# Edits to a minibinder against a Bacteroidota SEC-C domain-containing protein

The target was a SEC-C domain-containing protein from Bacteroidota, possibly a single domain of it.

Target sequence: MKTNIRNLSEELSIIEERFPKLRAVFSKSGRLEKLIGELDICDDEGNYWDTFDIKIVIPKKFPYAIPKVFELNGKILRDNDRHISEDGLCCLDIEHELLRLASKGISLCDFIVDKVYTFFANQLFFEKMGEYANGEYPHGFEGVRYFYSKKLNLTNPVIIIRFLKLILKNQIPGRNDCCPCQSGRKFKKCHLKSFEYLKSIRRERLKEDLNGFINMSVNT

Starting minibinder: MTKEEKKEMKKLIKELIKLIEIIQFVNPGFDLKGFFKRLEKKFKDPDVRKYLRKAEKKFEKRFKK

Here is the predicted structure of the unmutated complex.
Amino acid sequence: MKTNIRNLSEELSIIEERFPKLRAVFSKSGRLEKLIGELDICDDEGNYWDTFDIKIVIPKKFPYAIPKVFELNGKILRDNDRHISEDGLCCLDIEHELLRLASKGISLCDFIVDKVYTFFANQLFFEKMGEYANGEYPHGFEGVRYFYSKKLNLTNPVIIIRFLKLILKNQIPGRNDCCPCQSGRKFKKCHLKSFEYLKSIRRERLKEDLNGFINMSVNT
Amino acid sequence: MTKEEKKEMKKLIKELIKLIEIIQFVNPGFDLKGFFKRLEKKFKDPDVRKYLRKAEKKFEKRFKK
Repeated sequence: MKTNIRNLSEELSIIEERFPKLRAVFSKSGRLEKLIGELDICDDEGNYWDTFDIKIVIPKKFPYAIPKVFELNGKILRDNDRHISEDGLCCLDIEHELLRLASKGISLCDFIVDKVYTFFANQLFFEKMGEYANGEYPHGFEGVRYFYSKKLNLTNPVIIIRFLKLILKNQIPGRNDCCPCQSGRKFKKCHLKSFEYLKSIRRERLKEDLNGFINMSVNT
Repeated sequence: MTKEEKKEMKKLIKELIKLIEIIQFVNPGFDLKGFFKRLEKKFKDPDVRKYLRKAEKKFEKRFKK
């Protein structure tokens, strides 16, 4: 039930039941610092596929900051194509999606199921196919452009820059106003959802995106 | 393609479908049609493609119930 689990103690009880090989480690002050141990990947029928040794580092600003996830034993080749840094840090998703989740407050159990478990299941898929089951974002700013195009239905840099400037200046159009994309459609029937997605993202990320699109437009 | 190689590819397809069940369980927005299009592009042998198309229909039928 998506509205009733916000208590960390309740989340840890669920995690202990679902992921019994992950151990919680607390600071001297009693703050949850990390989960560490084994993550078993099983299918719906309970068949075992593989195990990964992992560490989930809980930031002080949790639940409004993203946990860092590390693969510990080098089982996954440290490679940009595997989305793992040399020190084992896993790139679980494009930063925009992770920031959107953090803006709402992260459920630790949902984070493990939706992001951590999925990342490692996709690594097993990659081992068999040399690619991920659902594709991957291009690297660098090309990945940002791909995100805007595919997730937000925004491809024109002029329109993207306009949206970002409106958000950063807190100039939010009404639902029944004409969409700032100048399609002639009402905002609620055009880009309202995409605009709200962008509004949930930390301003520093949006400023970086704005600079990237401005630089792209000047150089074209 | 040899009979043994076709058997190996069919085994791989079964394993990939099981892995997709895991991913679909935690990500219901997963693009299943895109996934099967990419698989068909990767497997060129006519007998393996026929097996893949049968497996796709079986998978889709399972989720319509």

All structures and binding outcomes described here were predicted by computation, not measured.

## The first helix and the target's Trp49 and Lys128

The first candidate carried E15A, and its predicted affinity was lower than that of the starting design, which remained the template. Glu15, in the binder's first helix, had rested against the target's Trp49 and Lys128 and formed a salt bridge with the lysine. The alanine variant could not be placed reliably on the target, but losing both the charge and the reach of glutamate was a likely cause.

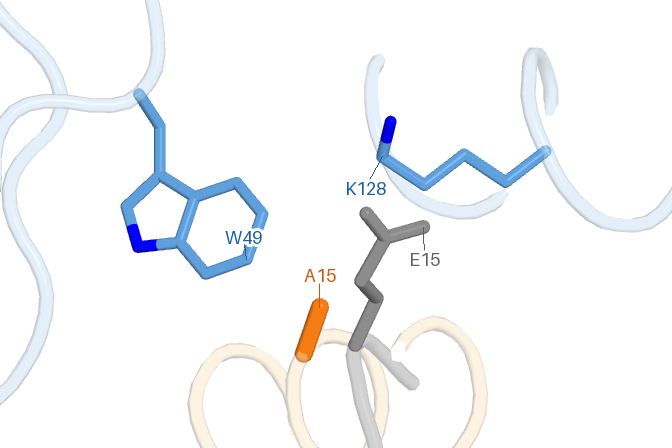
The E15A edit near the target's Trp49 and Lys128, with the old side chain in gray, the new one in orange and target residues in blue. Throughout, dashed lines are the polar contacts of just the one model drawn; a bond that most other predictions lack is treated as absent in the text.

A candidate combining E15H, L19A and R38K was predicted to bind worse. Besides replacing the binder's Glu15, it shortened Leu19, which had nestled among the target's Trp49, Leu124, Phe125 and Lys128. It also replaced Arg38, a second-helix residue that had donated hydrogen bonds to the target backbone at Tyr132 and Ala133. No dependable model of the complex emerged, and the loss could not be assigned to any one edit.

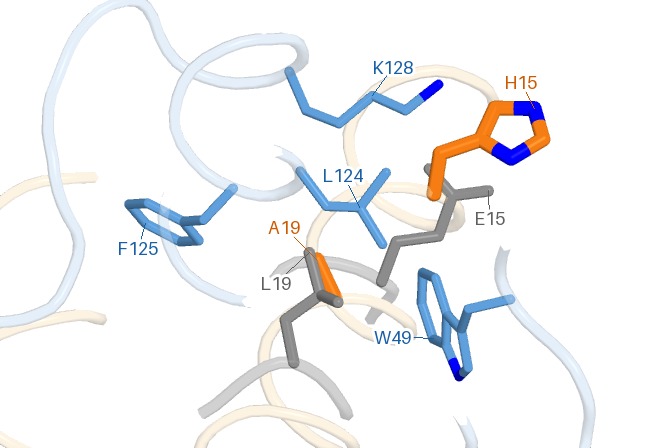
The E15H and L19A edits with the target's Trp49, Leu124, Phe125 and Lys128.

E15I was predicted to be harmful. Isoleucine offered more nonpolar surface than alanine for the target's Trp49, but it could not replace the salt bridge to Lys128. Although the binding mode was uncertain, the result suggested that hydrophobicity was a poor substitute for charge here.

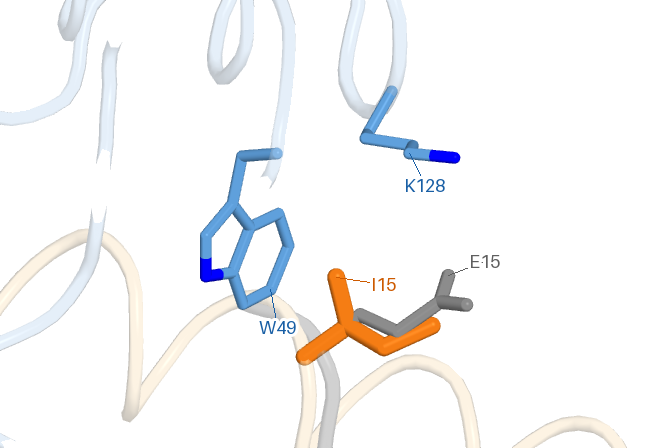
The E15I edit beside the target's Trp49 and Lys128.

Together, I20V, F30L and K42Y left predicted affinity about the same, and the template was kept. The binder's Ile20 had touched the target's Phe125 and Ala133, and its loop residue Phe30 had lain against Ala133 and Asn134. Lys42, in the second helix, had contacted the target's Met129 and paired with Glu131. The candidate's placement was unreliable, so the contacts could not show whether each edit was harmless or their effects cancelled.

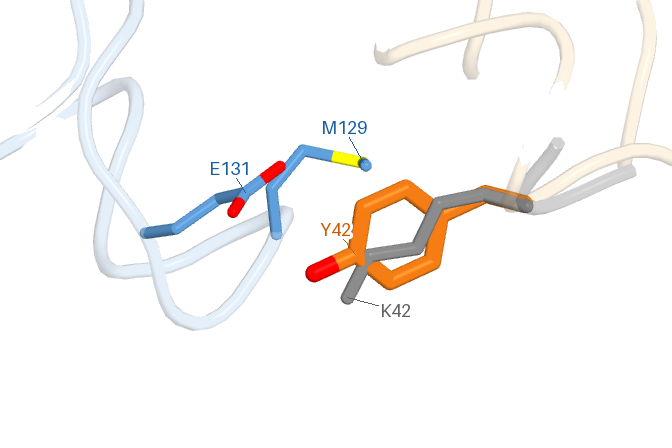
The K42Y edit near the target's Met129 and Glu131.

With L16W, predicted affinity fell. The binder's Leu16 had fitted against Phe125, Lys128 and Met129 on a target helix. The much larger indole may have crowded that surface, though the model was too uncertain to show it.

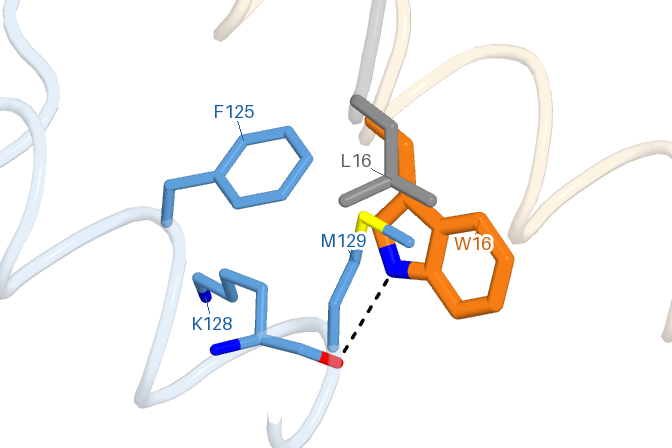
The L16W edit with the target's Phe125, Lys128 and Met129.

L19A on its own was also predicted to bind worse. No trustworthy arrangement was found for this candidate. A methyl group probably could not fill the space that leucine had occupied among the target's Trp49, Leu124, Phe125 and Lys128.

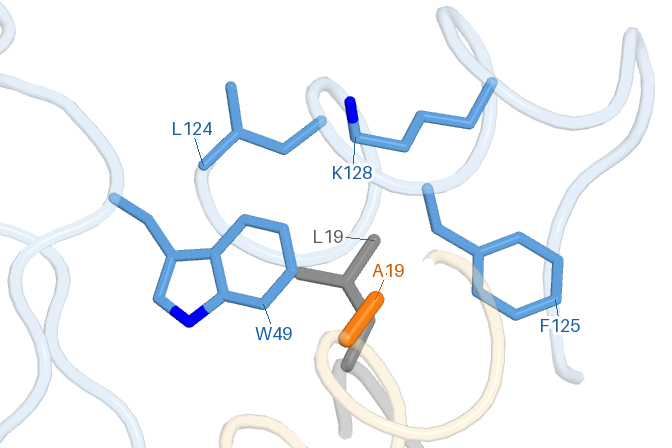
The L19A edit among the target's Trp49, Leu124, Phe125 and Lys128.

The next candidate, L19E, had lower predicted affinity and again no well-defined position on the target. Glutamate restored roughly the length of leucine, but would have put a carboxylate in largely nonpolar surroundings, a cost that the target's nearby Lys128 apparently did not repay. Taken with the alanine result, this suggested that binder position 19 needed both bulk and hydrophobicity.

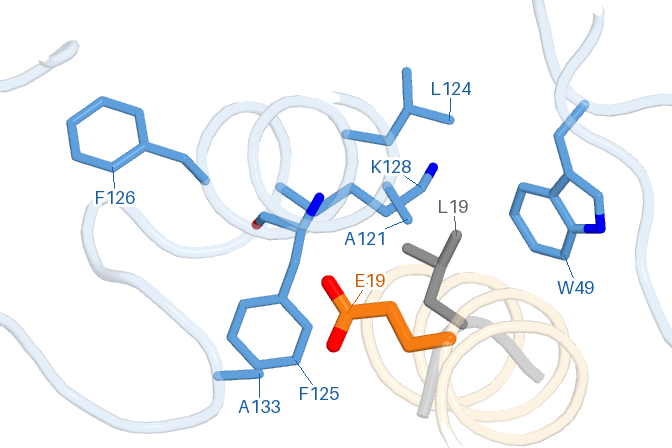
The L19E variant laid onto the template's pose, near target residues including Trp49, Leu124, Phe125 and Lys128.

## The first helix and the target's Tyr117, Asn122 and Trp49

The conservative edit I22L was predicted to be harmful. The binder's Ile22 had sat against the target's Cys42, Asp43 and Tyr117. Leucine has the same size but branches farther from the backbone, so shape may have mattered, although the modelled complex was too doubtful to confirm this.

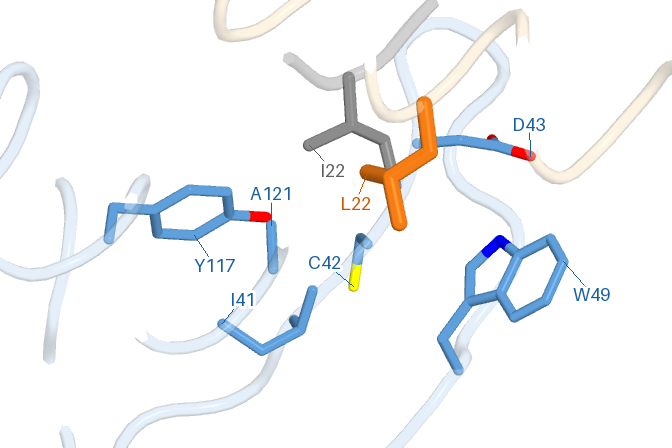
The I22L edit near target residues including Cys42, Asp43 and Tyr117.

Predicted affinity dropped with I23W. The binder's Ile23 had leaned on Asn122 in the target helix. The variant had no clear docking position, and a plausible reading was that tryptophan needed more room than the site allowed.

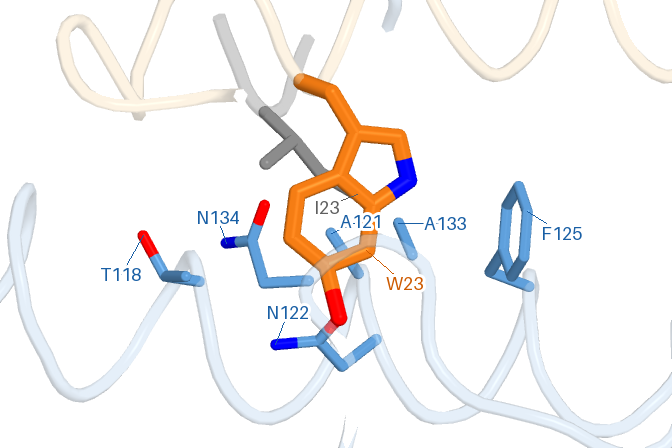
The I23W edit near target residues including Ala121, Asn122 and Phe125.

The E15Y candidate was predicted to bind worse, and its orientation on the target was unresolved. An aromatic ring could in principle stack on the target's Trp49 or meet the charge of Lys128. Yet every replacement for the binder's Glu15 had lacked a negative charge and lowered predicted affinity, which pointed to the salt bridge as the important feature.

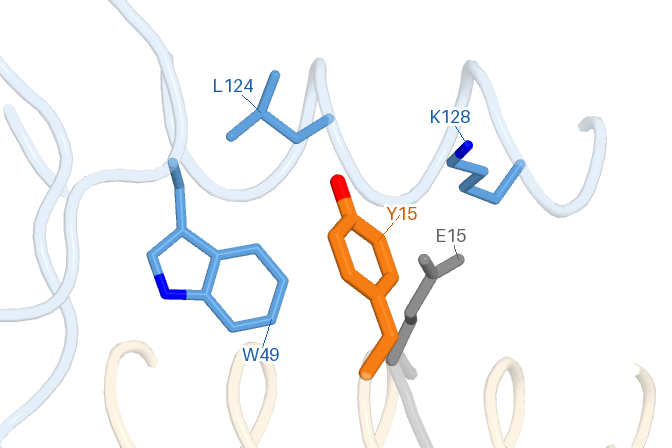
The E15Y edit with the target's Trp49, Leu124 and Lys128.

## The target loop around Asn134

With F35E, predicted affinity rose, and this candidate became the template. Phe35, in the binder's second helix, had contacted the target's Phe125. Glu35 instead lay against the target's Ala133 and hydrogen-bonded to both the backbone and the side chain of Asn134.

Nearby, the backbone of the binder's Asp31 gained a hydrogen bond to the same asparagine. The binder's Arg38 exchanged its bond to the target's Ala133 backbone for a salt bridge with Glu131, while the binder's Leu16 lost touch with the target's Lys128. The exposed polar groups of this loop appeared to be better served by a hydrogen-bonding partner than by a phenyl ring.

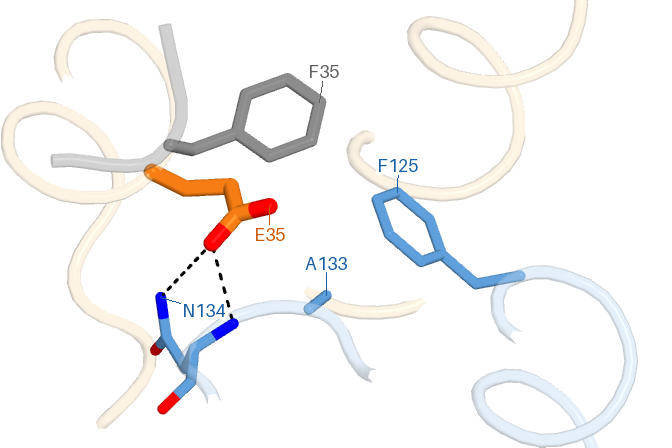
The F35E edit with the target's Phe125, Ala133 and Asn134.

F30L, made on this new template, was predicted to be harmful and was not kept. The binder's Phe30 had covered the target's Ala133 and Asn134, and the leucine variant gave no reliable complex. The same edit had been part of a neutral combination with I20V and K42Y, before Glu35 was present. Any benefit of the ring may therefore have depended on its neighbors, or been masked by those other edits.

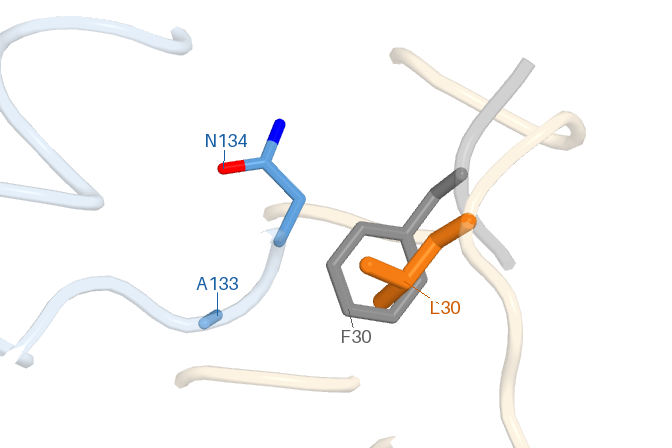
The F30L edit beside the target's Ala133 and Asn134.

## Along the first helix and into the binder's loop

The V26G candidate had much higher predicted affinity and replaced the template. Val26, at the end of the binder's first helix, had pressed on the target's Val113 and Tyr117, whereas glycine only grazed Val113, Asp114 and Thr118.

Contacts shifted along the helix. The binder's Ile22 left the target's Ile41, Cys42 and Trp49 and reached Ala121. The binder's Ile23 gained the target's Phe125, and its Leu16 regained Lys128. Since glycine itself contributed so little, removing the valine probably let the binder helix settle more favorably against the target helix.

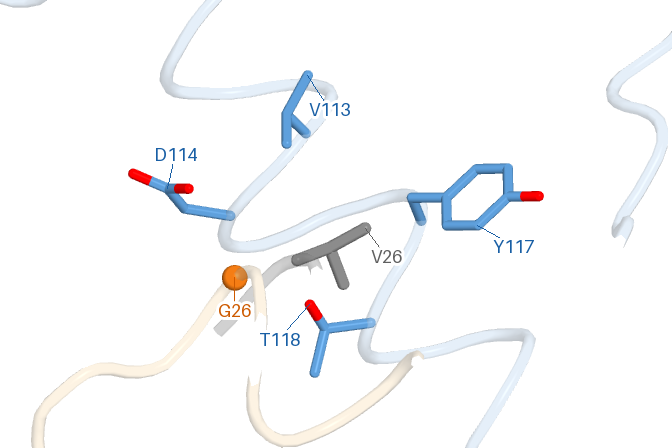
The V26G edit near the target's Val113, Asp114, Tyr117 and Thr118.

A candidate with K18L, F25K and G29E was predicted to bind better, and all three edits entered the template. The binder's Lys18 had contacted the target's Asp43 and Trp49 and formed salt bridges with Asp43 and Glu45. Leu18 gave up those charge pairs but lay against the same residues. The binder's Phe25 had touched the target's Val113, whereas Lys25 paired with Asp44 in the acidic loop. In the binder's own loop, Gly29 had made no lasting contact, and Glu29 reached the target's Lys151.

The new salt bridges may have outweighed those lost, but no candidate separated the three edits.

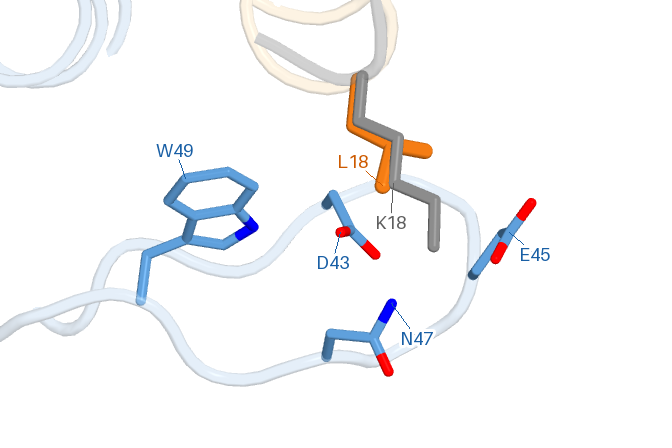
The K18L edit with the target's Asp43, Glu45, Asn47 and Trp49.

With L16P, predicted affinity fell sharply, and the edit was discarded. Proline still touched the target's Phe125 and Met129, but Lys128 lost contact with binder positions 12, 16 and 19. A new hydrogen bond from the binder's Lys42 to the backbone of the target's Met129 did not compensate. Proline lacks the amide hydrogen that a helix relies on, so it probably distorted this stretch. Alongside the tryptophan result, this favored a medium-sized, helix-compatible residue here.

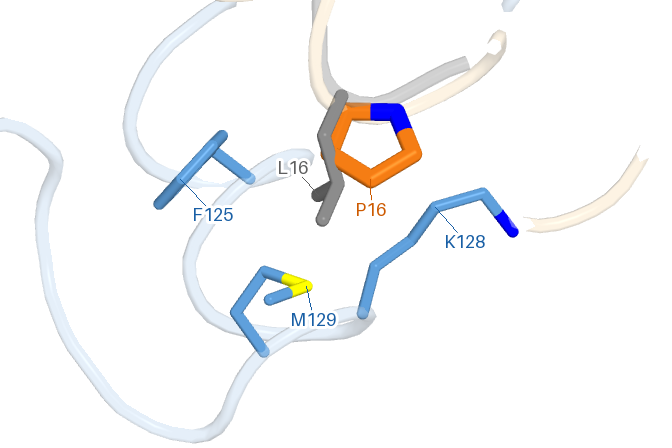
The L16P edit with the target's Phe125, Lys128 and Met129.

## The complex as a whole

The best design carried K18L, F25K, V26G, G29E and F35E. It was predicted to bind far better than the starting design, and its interface was modelled with confidence.

Final minibinder: MTKEEKKEMKKLIKELILLIEIIQKGNPEFDLKGEFKRLEKKFKDPDVRKYLRKAEKKFEKRFKK

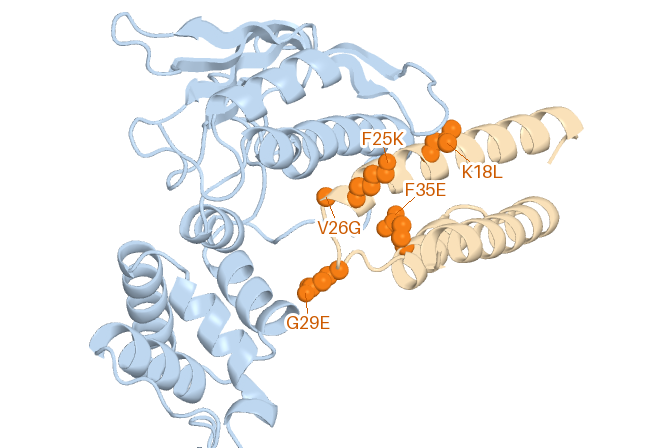
The whole final complex, with the target in pale blue, the binder in pale orange and side chains that differ from the start as orange spheres.

## What the predictions favored

The predictions favored a binder helix that presented aliphatic side chains to the target's Trp49 and to its helix from Tyr117 to Met129. Leu16, Leu19, Ile22 and Ile23 formed this core, with Glu15 pairing with the target's Lys128 and glycine at position 26 apparently making room for the fit.

Around the core, the models favored polar partners. The binder's Glu35 hydrogen-bonded to the target's Asn134, with Phe30 alongside, and its Arg38 and Lys42 paired with the target's Glu131. Lys25 and Glu29 met the target's Asp44 and Lys151, although they and Leu18 were supported only as a group.

The predictions argued against removing the negative charge at binder position 15, shrinking or charging position 19, and placing tryptophan at 16 or 23. They also disfavored leucine at 22, leucine at 30 once Glu35 was present and, most strongly, proline at 16.